Reading an antibody interface, replacement by replacement

The starting design is an antibody Fv that sits against the helices and loops of an LprI-like lysozyme inhibitor domain from Sphingomonas, mainly through its heavy chain. Every structure and outcome here is predicted, and no binding measurements are involved.

Target: MLIAGGLGSAPVAAGAQQDVTTGFSRAYQACIIYGETHNTIAIPQSECDARELRAQDARLNTAYKAVVARLSPARKADLRTDERNWILARDHKCAKLPDPDLTTECKINETIKRTAYLRRYK

Starting design: VH: QVHLVQSGAEVKKPGASVKVSCKASGYTFLMYVIHWVRQAPGQRLEWMGWISIQFGRTRYSQKFQDRVTITRDTSASTAYMELSSLRSEDTAVYYCALVDLDSEDFSFDIWGQGTMVTVSS VL: DIVMTQSPDSLAVSLGERATINCKSSQNLFSKNYGENYLAWYQQKPGQPPKLLFYWASTRESGVPDRFSGSGSGTDFTLTISSLQAEDVAVYYCHQSLQTPRTFGGGTKVEIK

Structure prediction before any mutation:
Amino acid sequence: MLIAGGLGSAPVAAGAQQDVTTGFSRAYQACIIYGETHNTIAIPQSECDARELRAQDARLNTAYKAVVARLSPARKADLRTDERNWILARDHKCAKLPDPDLTTECKINETIKRTAYLRRYK
Amino acid sequence: QVHLVQSGAEVKKPGASVKVSCKASGYTFLMYVIHWVRQAPGQRLEWMGWISIQFGRTRYSQKFQDRVTITRDTSASTAYMELSSLRSEDTAVYYCALVDLDSEDFSFDIWGQGTMVTVSS
Amino acid sequence: DIVMTQSPDSLAVSLGERATINCKSSQNLFSKNYGENYLAWYQQKPGQPPKLLFYWASTRESGVPDRFSGSGSGTDFTLTISSLQAEDVAVYYCHQSLQTPRTFGGGTKVEIK
């Protein structure tokens, strides 16, 4: 957690574009590594992915609410529409991938990117 | 810009294994997979499988699934292809290629330089 | 598996003349989801990896000279070099990216007559 002021954006520099894995939850990293090394007791990677998408959706919603809280009523309405349209576009894009195993992973990636966008929203 | 750099040429005996590396650089916040494709001398390109380095998910060609293992090291942005129980027919140049899933054309626009693997007695 | 068949296997063309390479797929390559044909063309020179020329059958990759063109749809596709240059000597491959396993044509070797 980046609690100290001024350090939250500098160490990983938003302008330098970071690997999507810096946006993964600690639980996801543990889940997919555990599944790779402990197949007989591991949960399937599809379940790791589903849990992570739920976590990333929650992070997105938190970022969205923080932006909405500081916008005028007109801008709030505009962002709500944009966010709904973005969710539909994400889901549509990711459903079209040639391998359905990539659908949830596509959604995780897009959601991390959208959360970063909202955190820099003016 | 994205670059793929592969490990060097290998000479192996039948029955051995080979592990080829493919390091991706210049790539961040993009959804992509690394494909492995080989080309025996004078033959067409042959798809072997792919891996998502960021997520670790793999898909294998049915032809190779019993002998190929594709892995990754996320911290090094590197994919590995290991082919076991080598035969002379496995003599080929092994390529990695990157597919940017955001482009939606799914073509191989970025290739590694290739790794020659020679299997001989 | 989608079988990709190229013709001819080799082609000798005089400098400045037209070269035509055909590719036929065993299945329709049109994706209803994207409204595009998932056929790509590659150029490969000795000792080099393939280089992408076209995707979606007819969409030119950045940096590909305008003498190259891709056309066709469904199961029949064509790569044309309108005026062959010395640097165009290579083997050309078609490739389907519609479904797994990804499959390639047998190649067409283009040479100067």

Numbering runs sequentially along each chain. Heavy-chain Phe55 nestles against target Phe24, Tyr28, Glu105 and Ile108, while heavy-chain Arg57, Arg59 and Arg72 pair with acidic side chains. The light chain touches target Lys96. Each trial modifies the working design, the best so far, and is compared with it.

Do heavy-chain Gly56 to Arg and Leu101 to Glu increase predicted binding, decrease it or leave it unchanged?

Result: Greatly decreased, so both are dropped. Gly56 grazed target Glu36 and Gln45, and Leu101 grazed target Leu97 and Leu102. The variant cannot be placed reliably. A charge beside those leucines may be costly, though neither replacement is tested alone.

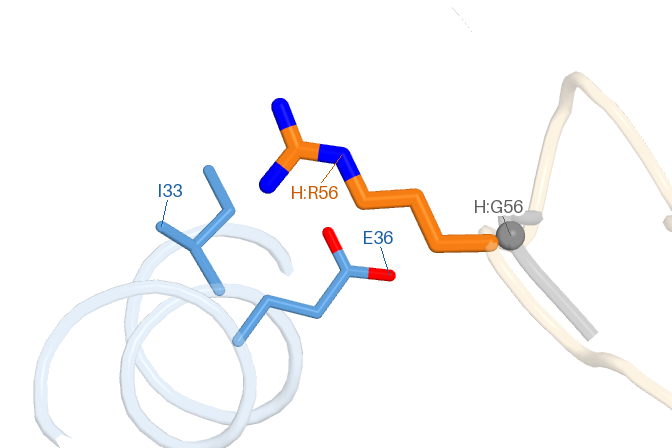
Heavy-chain Gly56 to Arg near target Ile33 and Glu36, with the old residue gray, the new orange and the target's blue. Each close-up shows one of several predicted models, with close polar atoms joined by dashes; the text goes by what most predictions agree on, which may be fewer bonds.

What word describes the predicted binding consequence of heavy-chain Arg57 to His and Arg59 to Tyr?

Result: Decline, and a steep one. Arg57 formed salt bridges with target Asp49 and Glu105, and Arg59 with target Asp99 and Asp101. No dependable pose emerges, perhaps because this acidic patch loses both positive partners at once. Both arginines stay.

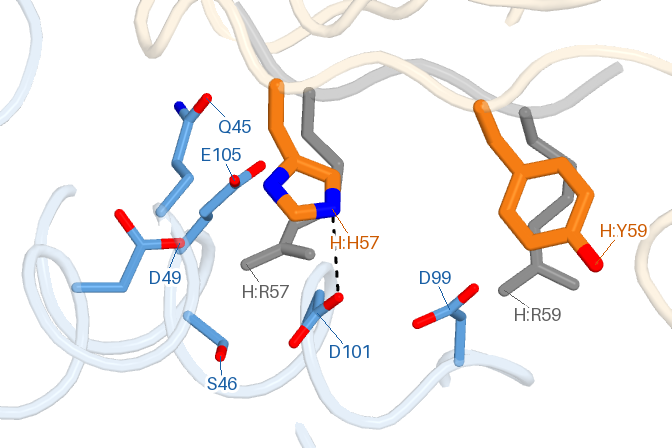
Heavy-chain Arg57 to His and Arg59 to Tyr, with target Asp49, Asp99, Asp101 and Glu105.

Do heavy-chain Phe29 to Leu and Met31 to His favour or disfavour binding in the model?

Result: They disfavour it and are discarded. Phe29 lay against target Gln18, Asp19, Val20 and Lys113, and Met31 against target Glu105, Cys106 and Asn109. The new pose is uncertain, but smaller leucine and more polar histidine may fit these surfaces less well.

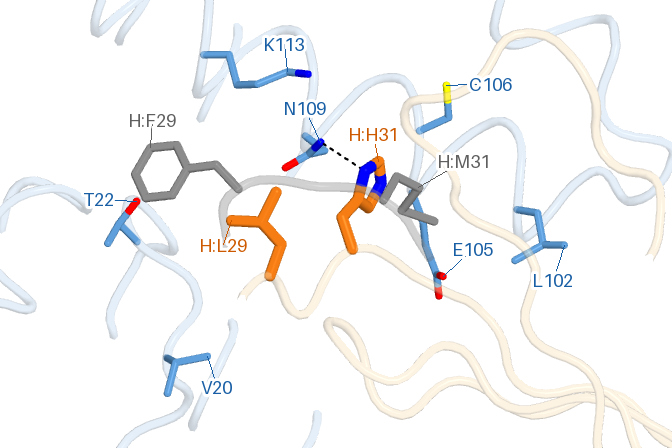
Heavy-chain Phe29 to Leu and Met31 to His, with target Val20, Glu105, Cys106, Asn109 and Lys113.

A basic question: what do heavy-chain Ser52 to Asn and Gly56 to Arg do to predicted affinity?

Result: They raise it, and both enter the working design. Ser52 only brushed target Glu105, whereas the longer asparagine hydrogen-bonds to it and meets target Leu102. Arg56 rests on target Glu36 and hydrogen-bonds to the backbone of target Ile32. Meanwhile, heavy-chain Arg57 loses its backbone hydrogen bond to target Asp101, and heavy-chain Asp102 its salt bridge to target Lys113. Since Arg56 is tolerated here, Glu101 becomes the likelier cause of the first trial's decline.

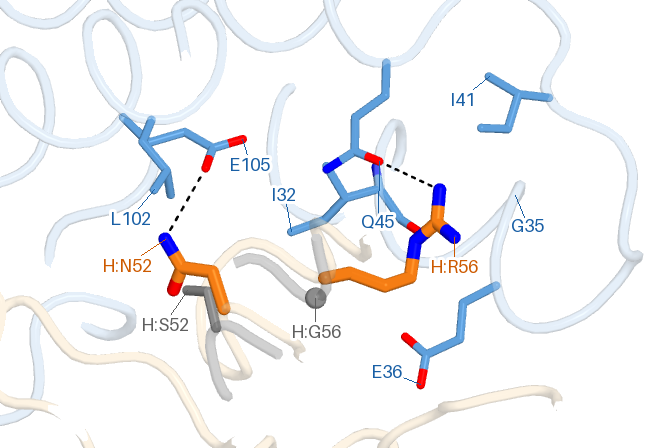
Heavy-chain Ser52 to Asn and Gly56 to Arg, with target Ile32, Glu36, Leu102 and Glu105.

With heavy-chain Gln54 to Phe and Arg56 to Asn, would the design be expected to lose grip?

Result: Yes, its grip would loosen sharply, so neither is kept. Gln54 touched target Val20, while Arg56 reached target Ile32 and Glu36. Without a trustworthy pose, we can only suggest that the ring crowds the interface or that asparagine suits the loop poorly.

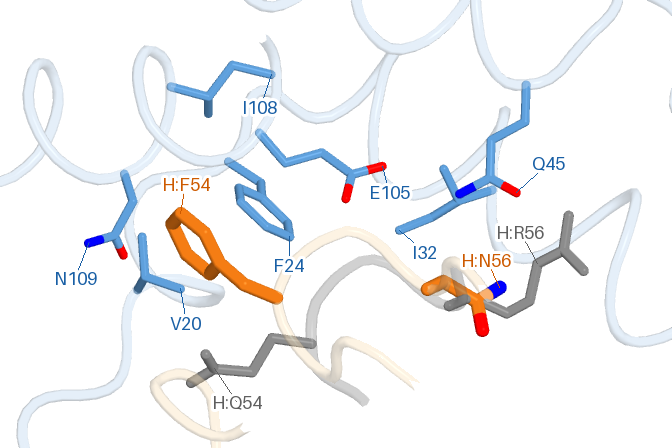
Heavy-chain Gln54 to Phe and Arg56 to Asn, laid onto the earlier pose, with target Val20, Phe24, Ile32 and Gln45.

Where do heavy-chain Leu30 to Thr and Arg57 to Thr belong: predicted stronger binder, weaker binder or no change?

Result: Stronger binder, and both carry forward. Position 30 has no lasting target contact either way. Thr57 trades salt bridges with target Asp49, Asp101 and Glu105 for a hydrogen bond to Glu105, and heavy-chain Met31 gains contact with target Leu102. Those bridges appear dispensable, perhaps because a compact side chain fits more easily.

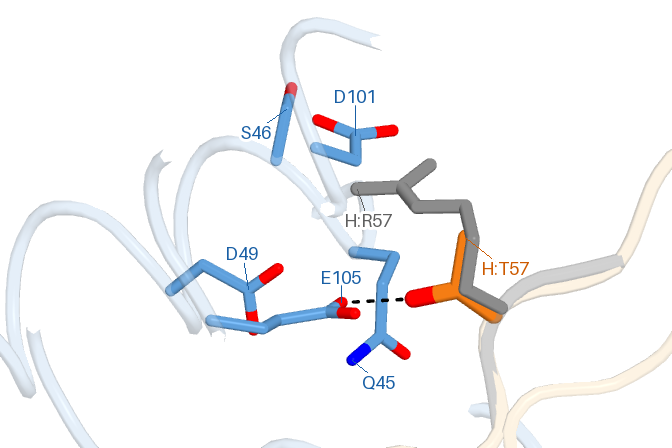
Heavy-chain Arg57 to Thr, with target Asp49, Asp101 and Glu105.

Is modelled binding increased, decreased or unchanged by heavy-chain Val33 to Leu and Arg56 to Gly?

Result: Increased, and the working design takes both. Leu33, like valine, lies against target Leu102 and may fill that space better. Gly56 gives up hydrogen bonds to target Ile32 and Gln45 and merely skims the surface, while heavy-chain Met31 and Asn52 lose touch with target Leu102. The contacts do not explain the gain, but Arg56 is evidently not essential.

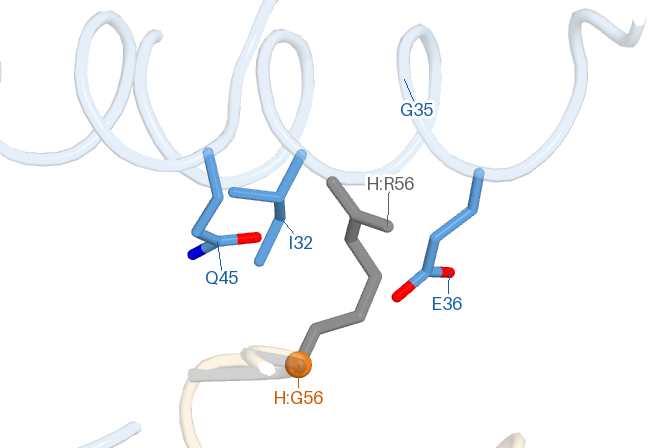
Heavy-chain Arg56 to Gly, with target Ile32, Glu36 and Gln45.

What is the expected binding consequence of heavy-chain Thr57 to Arg with light-chain Tyr34 to Asn?

Result: Decline, so both are rejected. Arg57 regains its salt bridges with target Asp49, Asp101 and Glu105, but Asn34 loses tyrosine's contact with target Lys96, and heavy-chain Leu101 slips off target Leu102. Restoring charge pairs does not guarantee a better design.

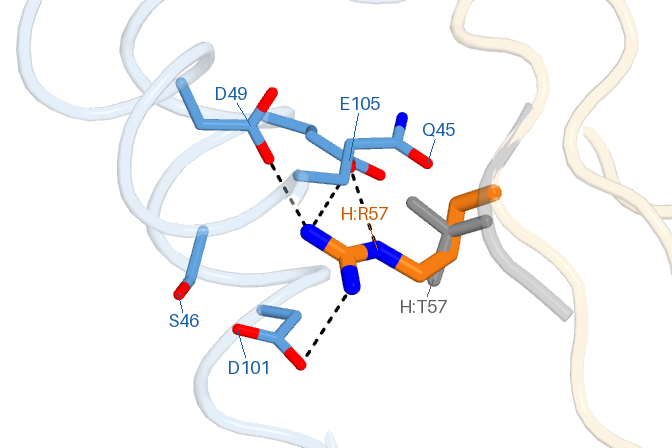
Heavy-chain Thr57 to Arg, with target Asp49, Asp101 and Glu105.

Are light-chain Asn33 to Ala and Gln99 to Glu predicted to favour or disfavour binding?

Result: They do neither, and the working design stands. Alanine still touches target Lys96, suggesting that the amide is unnecessary. Position 99 has no consistent contact before or after.

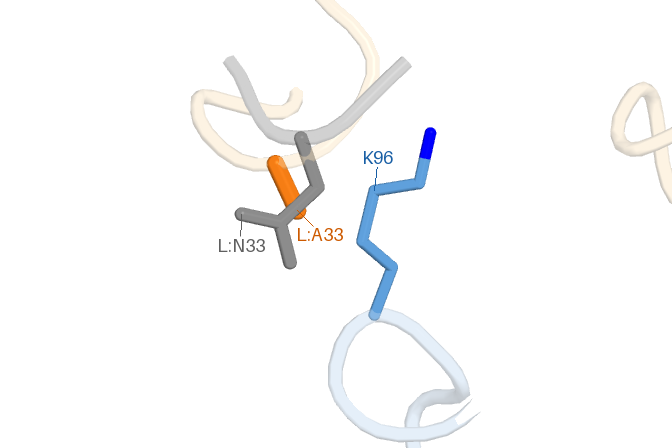
Light-chain Asn33 to Ala beside target Lys96.

What happens to computed affinity with heavy-chain Asp102 to Glu and light-chain Tyr34 to Asn?

Result: It stays about level, and neither is adopted. Glu102 keeps the salt bridge with target Lys93 and adds packing there, but remains near the like charge of target Glu110. Asn34 again lets go of target Lys96, which hints that Arg57 caused the earlier decline.

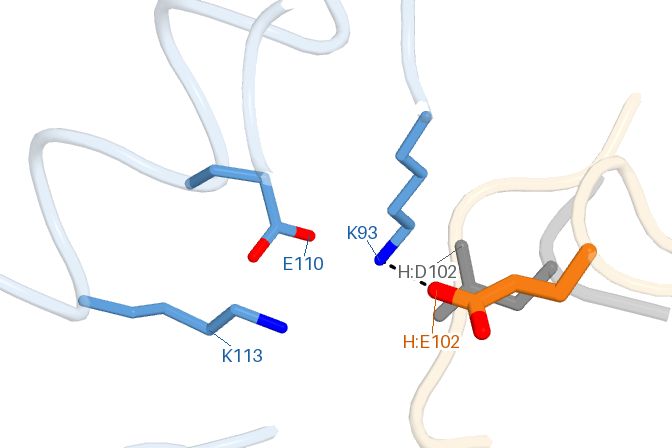
Heavy-chain Asp102 to Glu, with target Lys93, Glu110 and Lys113.

Would light-chain Tyr34 to Asn and Glu36 to Lys loosen the modelled grip?

Result: No, it stays about the same, and the pair is left out. The contact with target Lys96 disappears from position 34. Position 36 engages the target with neither charge, which may be why the reversal passes unnoticed.

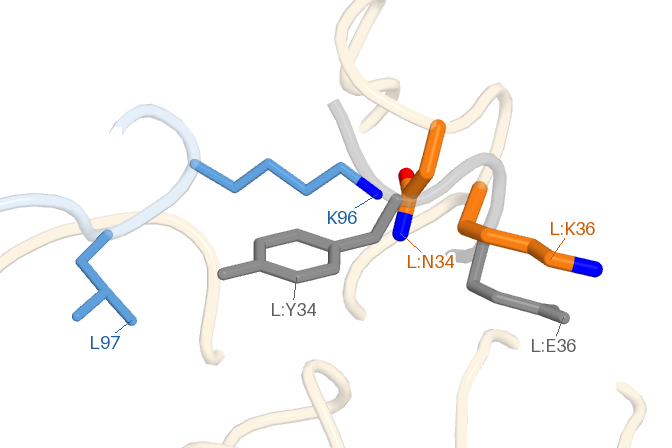
Light-chain Tyr34 to Asn and Glu36 to Lys, with target Lys96 and Leu97.

Which predicted bin takes light-chain Asn33 to Ala with Tyr34 to Asn: stronger, weaker or no change?

Result: No real change, so the originals remain. Both touched target Lys96, and now only Asn34 does. This edge of the interface seems to accept smaller side chains readily.

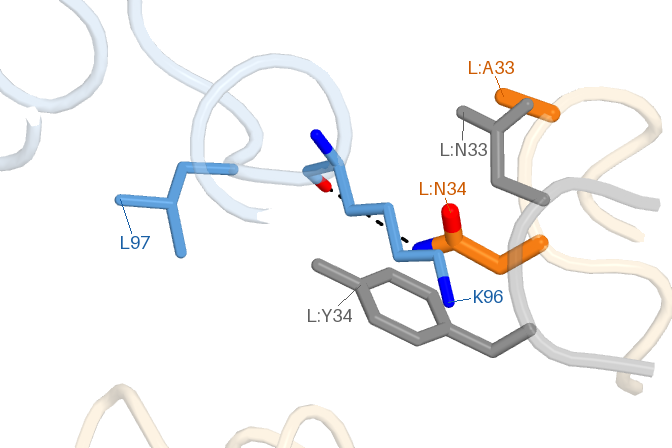
Light-chain Asn33 to Ala and Tyr34 to Asn, with target Lys96 and Leu97.

Do heavy-chain Leu33 to Tyr and light-chain Asn33 to Trp increase, decrease or preserve predicted binding?

Result: They decrease it greatly and are set aside. The old residues met target Leu102 and Lys96, respectively. The variant finds no convincing pose, and either large ring could be too bulky for its site.

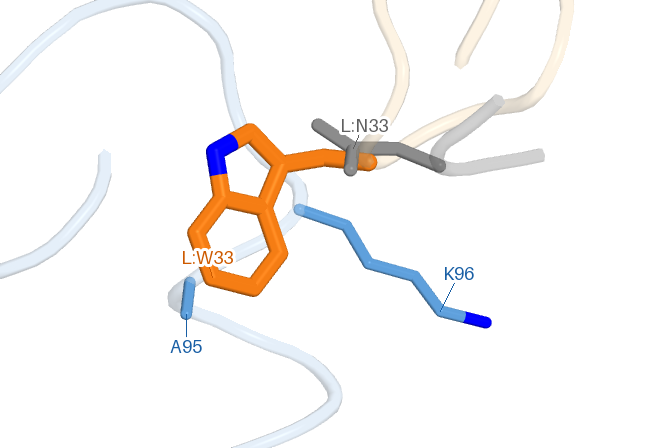
Light-chain Asn33 to Trp, with target Ala95 and Lys96.

What verdict sums up the modelled binding consequence of heavy-chain Asp102 to Glu with light-chain Asn33 to Ala?

Result: None, essentially, and neither is retained. Glu102 still pairs with target Lys93 near Glu110, and Ala33 still touches target Lys96, so the interactions are much as before.

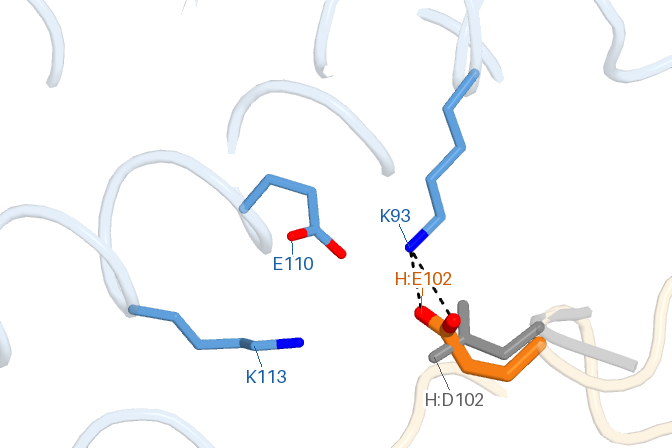
Heavy-chain Asp102 to Glu, with target Lys93, Glu110 and Lys113.

Should we expect heavy-chain Thr28 to Leu and light-chain Tyr34 to Asn to favour or disfavour binding?

Result: They do neither, leaving the working design intact. Thr28 had no stable contact, and leucine only grazes target Gln17. Asn34 again releases target Lys96 without apparent cost.

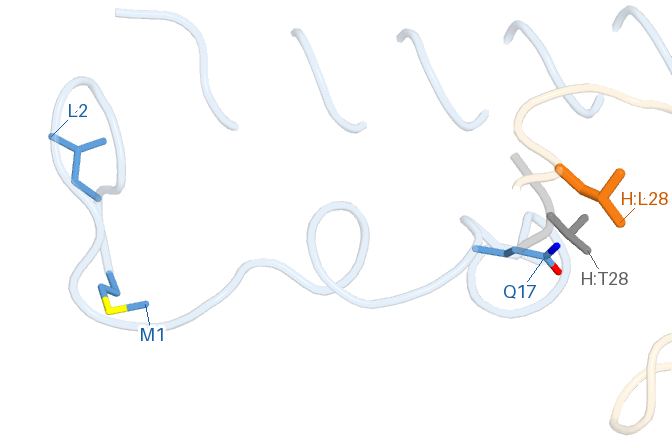
Heavy-chain Thr28 to Leu, with target Met1, Leu2 and Gln17.

The best design overall carries heavy-chain Leu30 to Thr, Val33 to Leu, Ser52 to Asn and Arg57 to Thr, with Gly56 restored. It is predicted to bind far better than the start, and its interface is confidently modelled.

Final design: VH: QVHLVQSGAEVKKPGASVKVSCKASGYTFTMYLIHWVRQAPGQRLEWMGWINIQFGTTRYSQKFQDRVTITRDTSASTAYMELSSLRSEDTAVYYCALVDLDSEDFSFDIWGQGTMVTVSS VL: DIVMTQSPDSLAVSLGERATINCKSSQNLFSKNYGENYLAWYQQKPGQPPKLLFYWASTRESGVPDRFSGSGSGTDFTLTISSLQAEDVAVYYCHQSLQTPRTFGGGTKVEIK

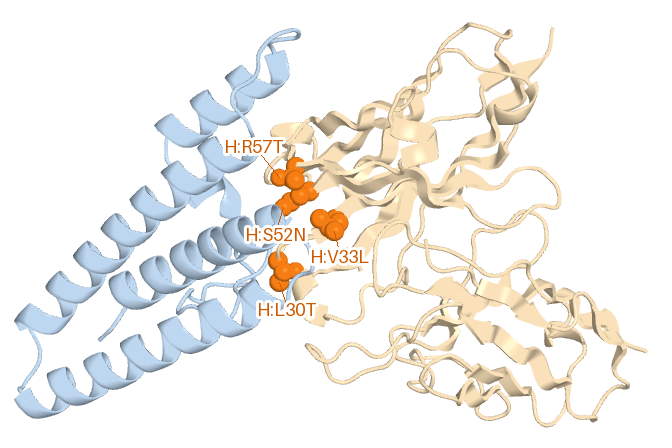
The final complex, with the target pale blue, the binder pale orange and side chains that differ from the start as orange spheres.

What does this target want? The predictions favour a nonpolar heavy-chain core: Leu33, Trp50 and Leu101 around target Leu102, Phe55 against target Phe24, Tyr28 and Ile108, Met31 against target Cys106, and Phe106 on target Leu97 and Pro98. They favour compact hydrogen-bonding residues at heavy-chain 52 and 57 facing target Glu105. The preferred design also keeps heavy-chain Arg59 opposite target Asp99 and Asp101, heavy-chain Arg72 opposite target Glu36, and an acid at heavy-chain 102 for target Lys93. Light-chain 33 and 34 tolerate smaller residues.

With the caution that every replacement came in a pair, the predictions argue against a charge at heavy-chain 101, added rings at heavy-chain 33 or 54 or light-chain 33, trading away heavy-chain Phe29 and Met31 together, and removing both heavy-chain arginines at 57 and 59.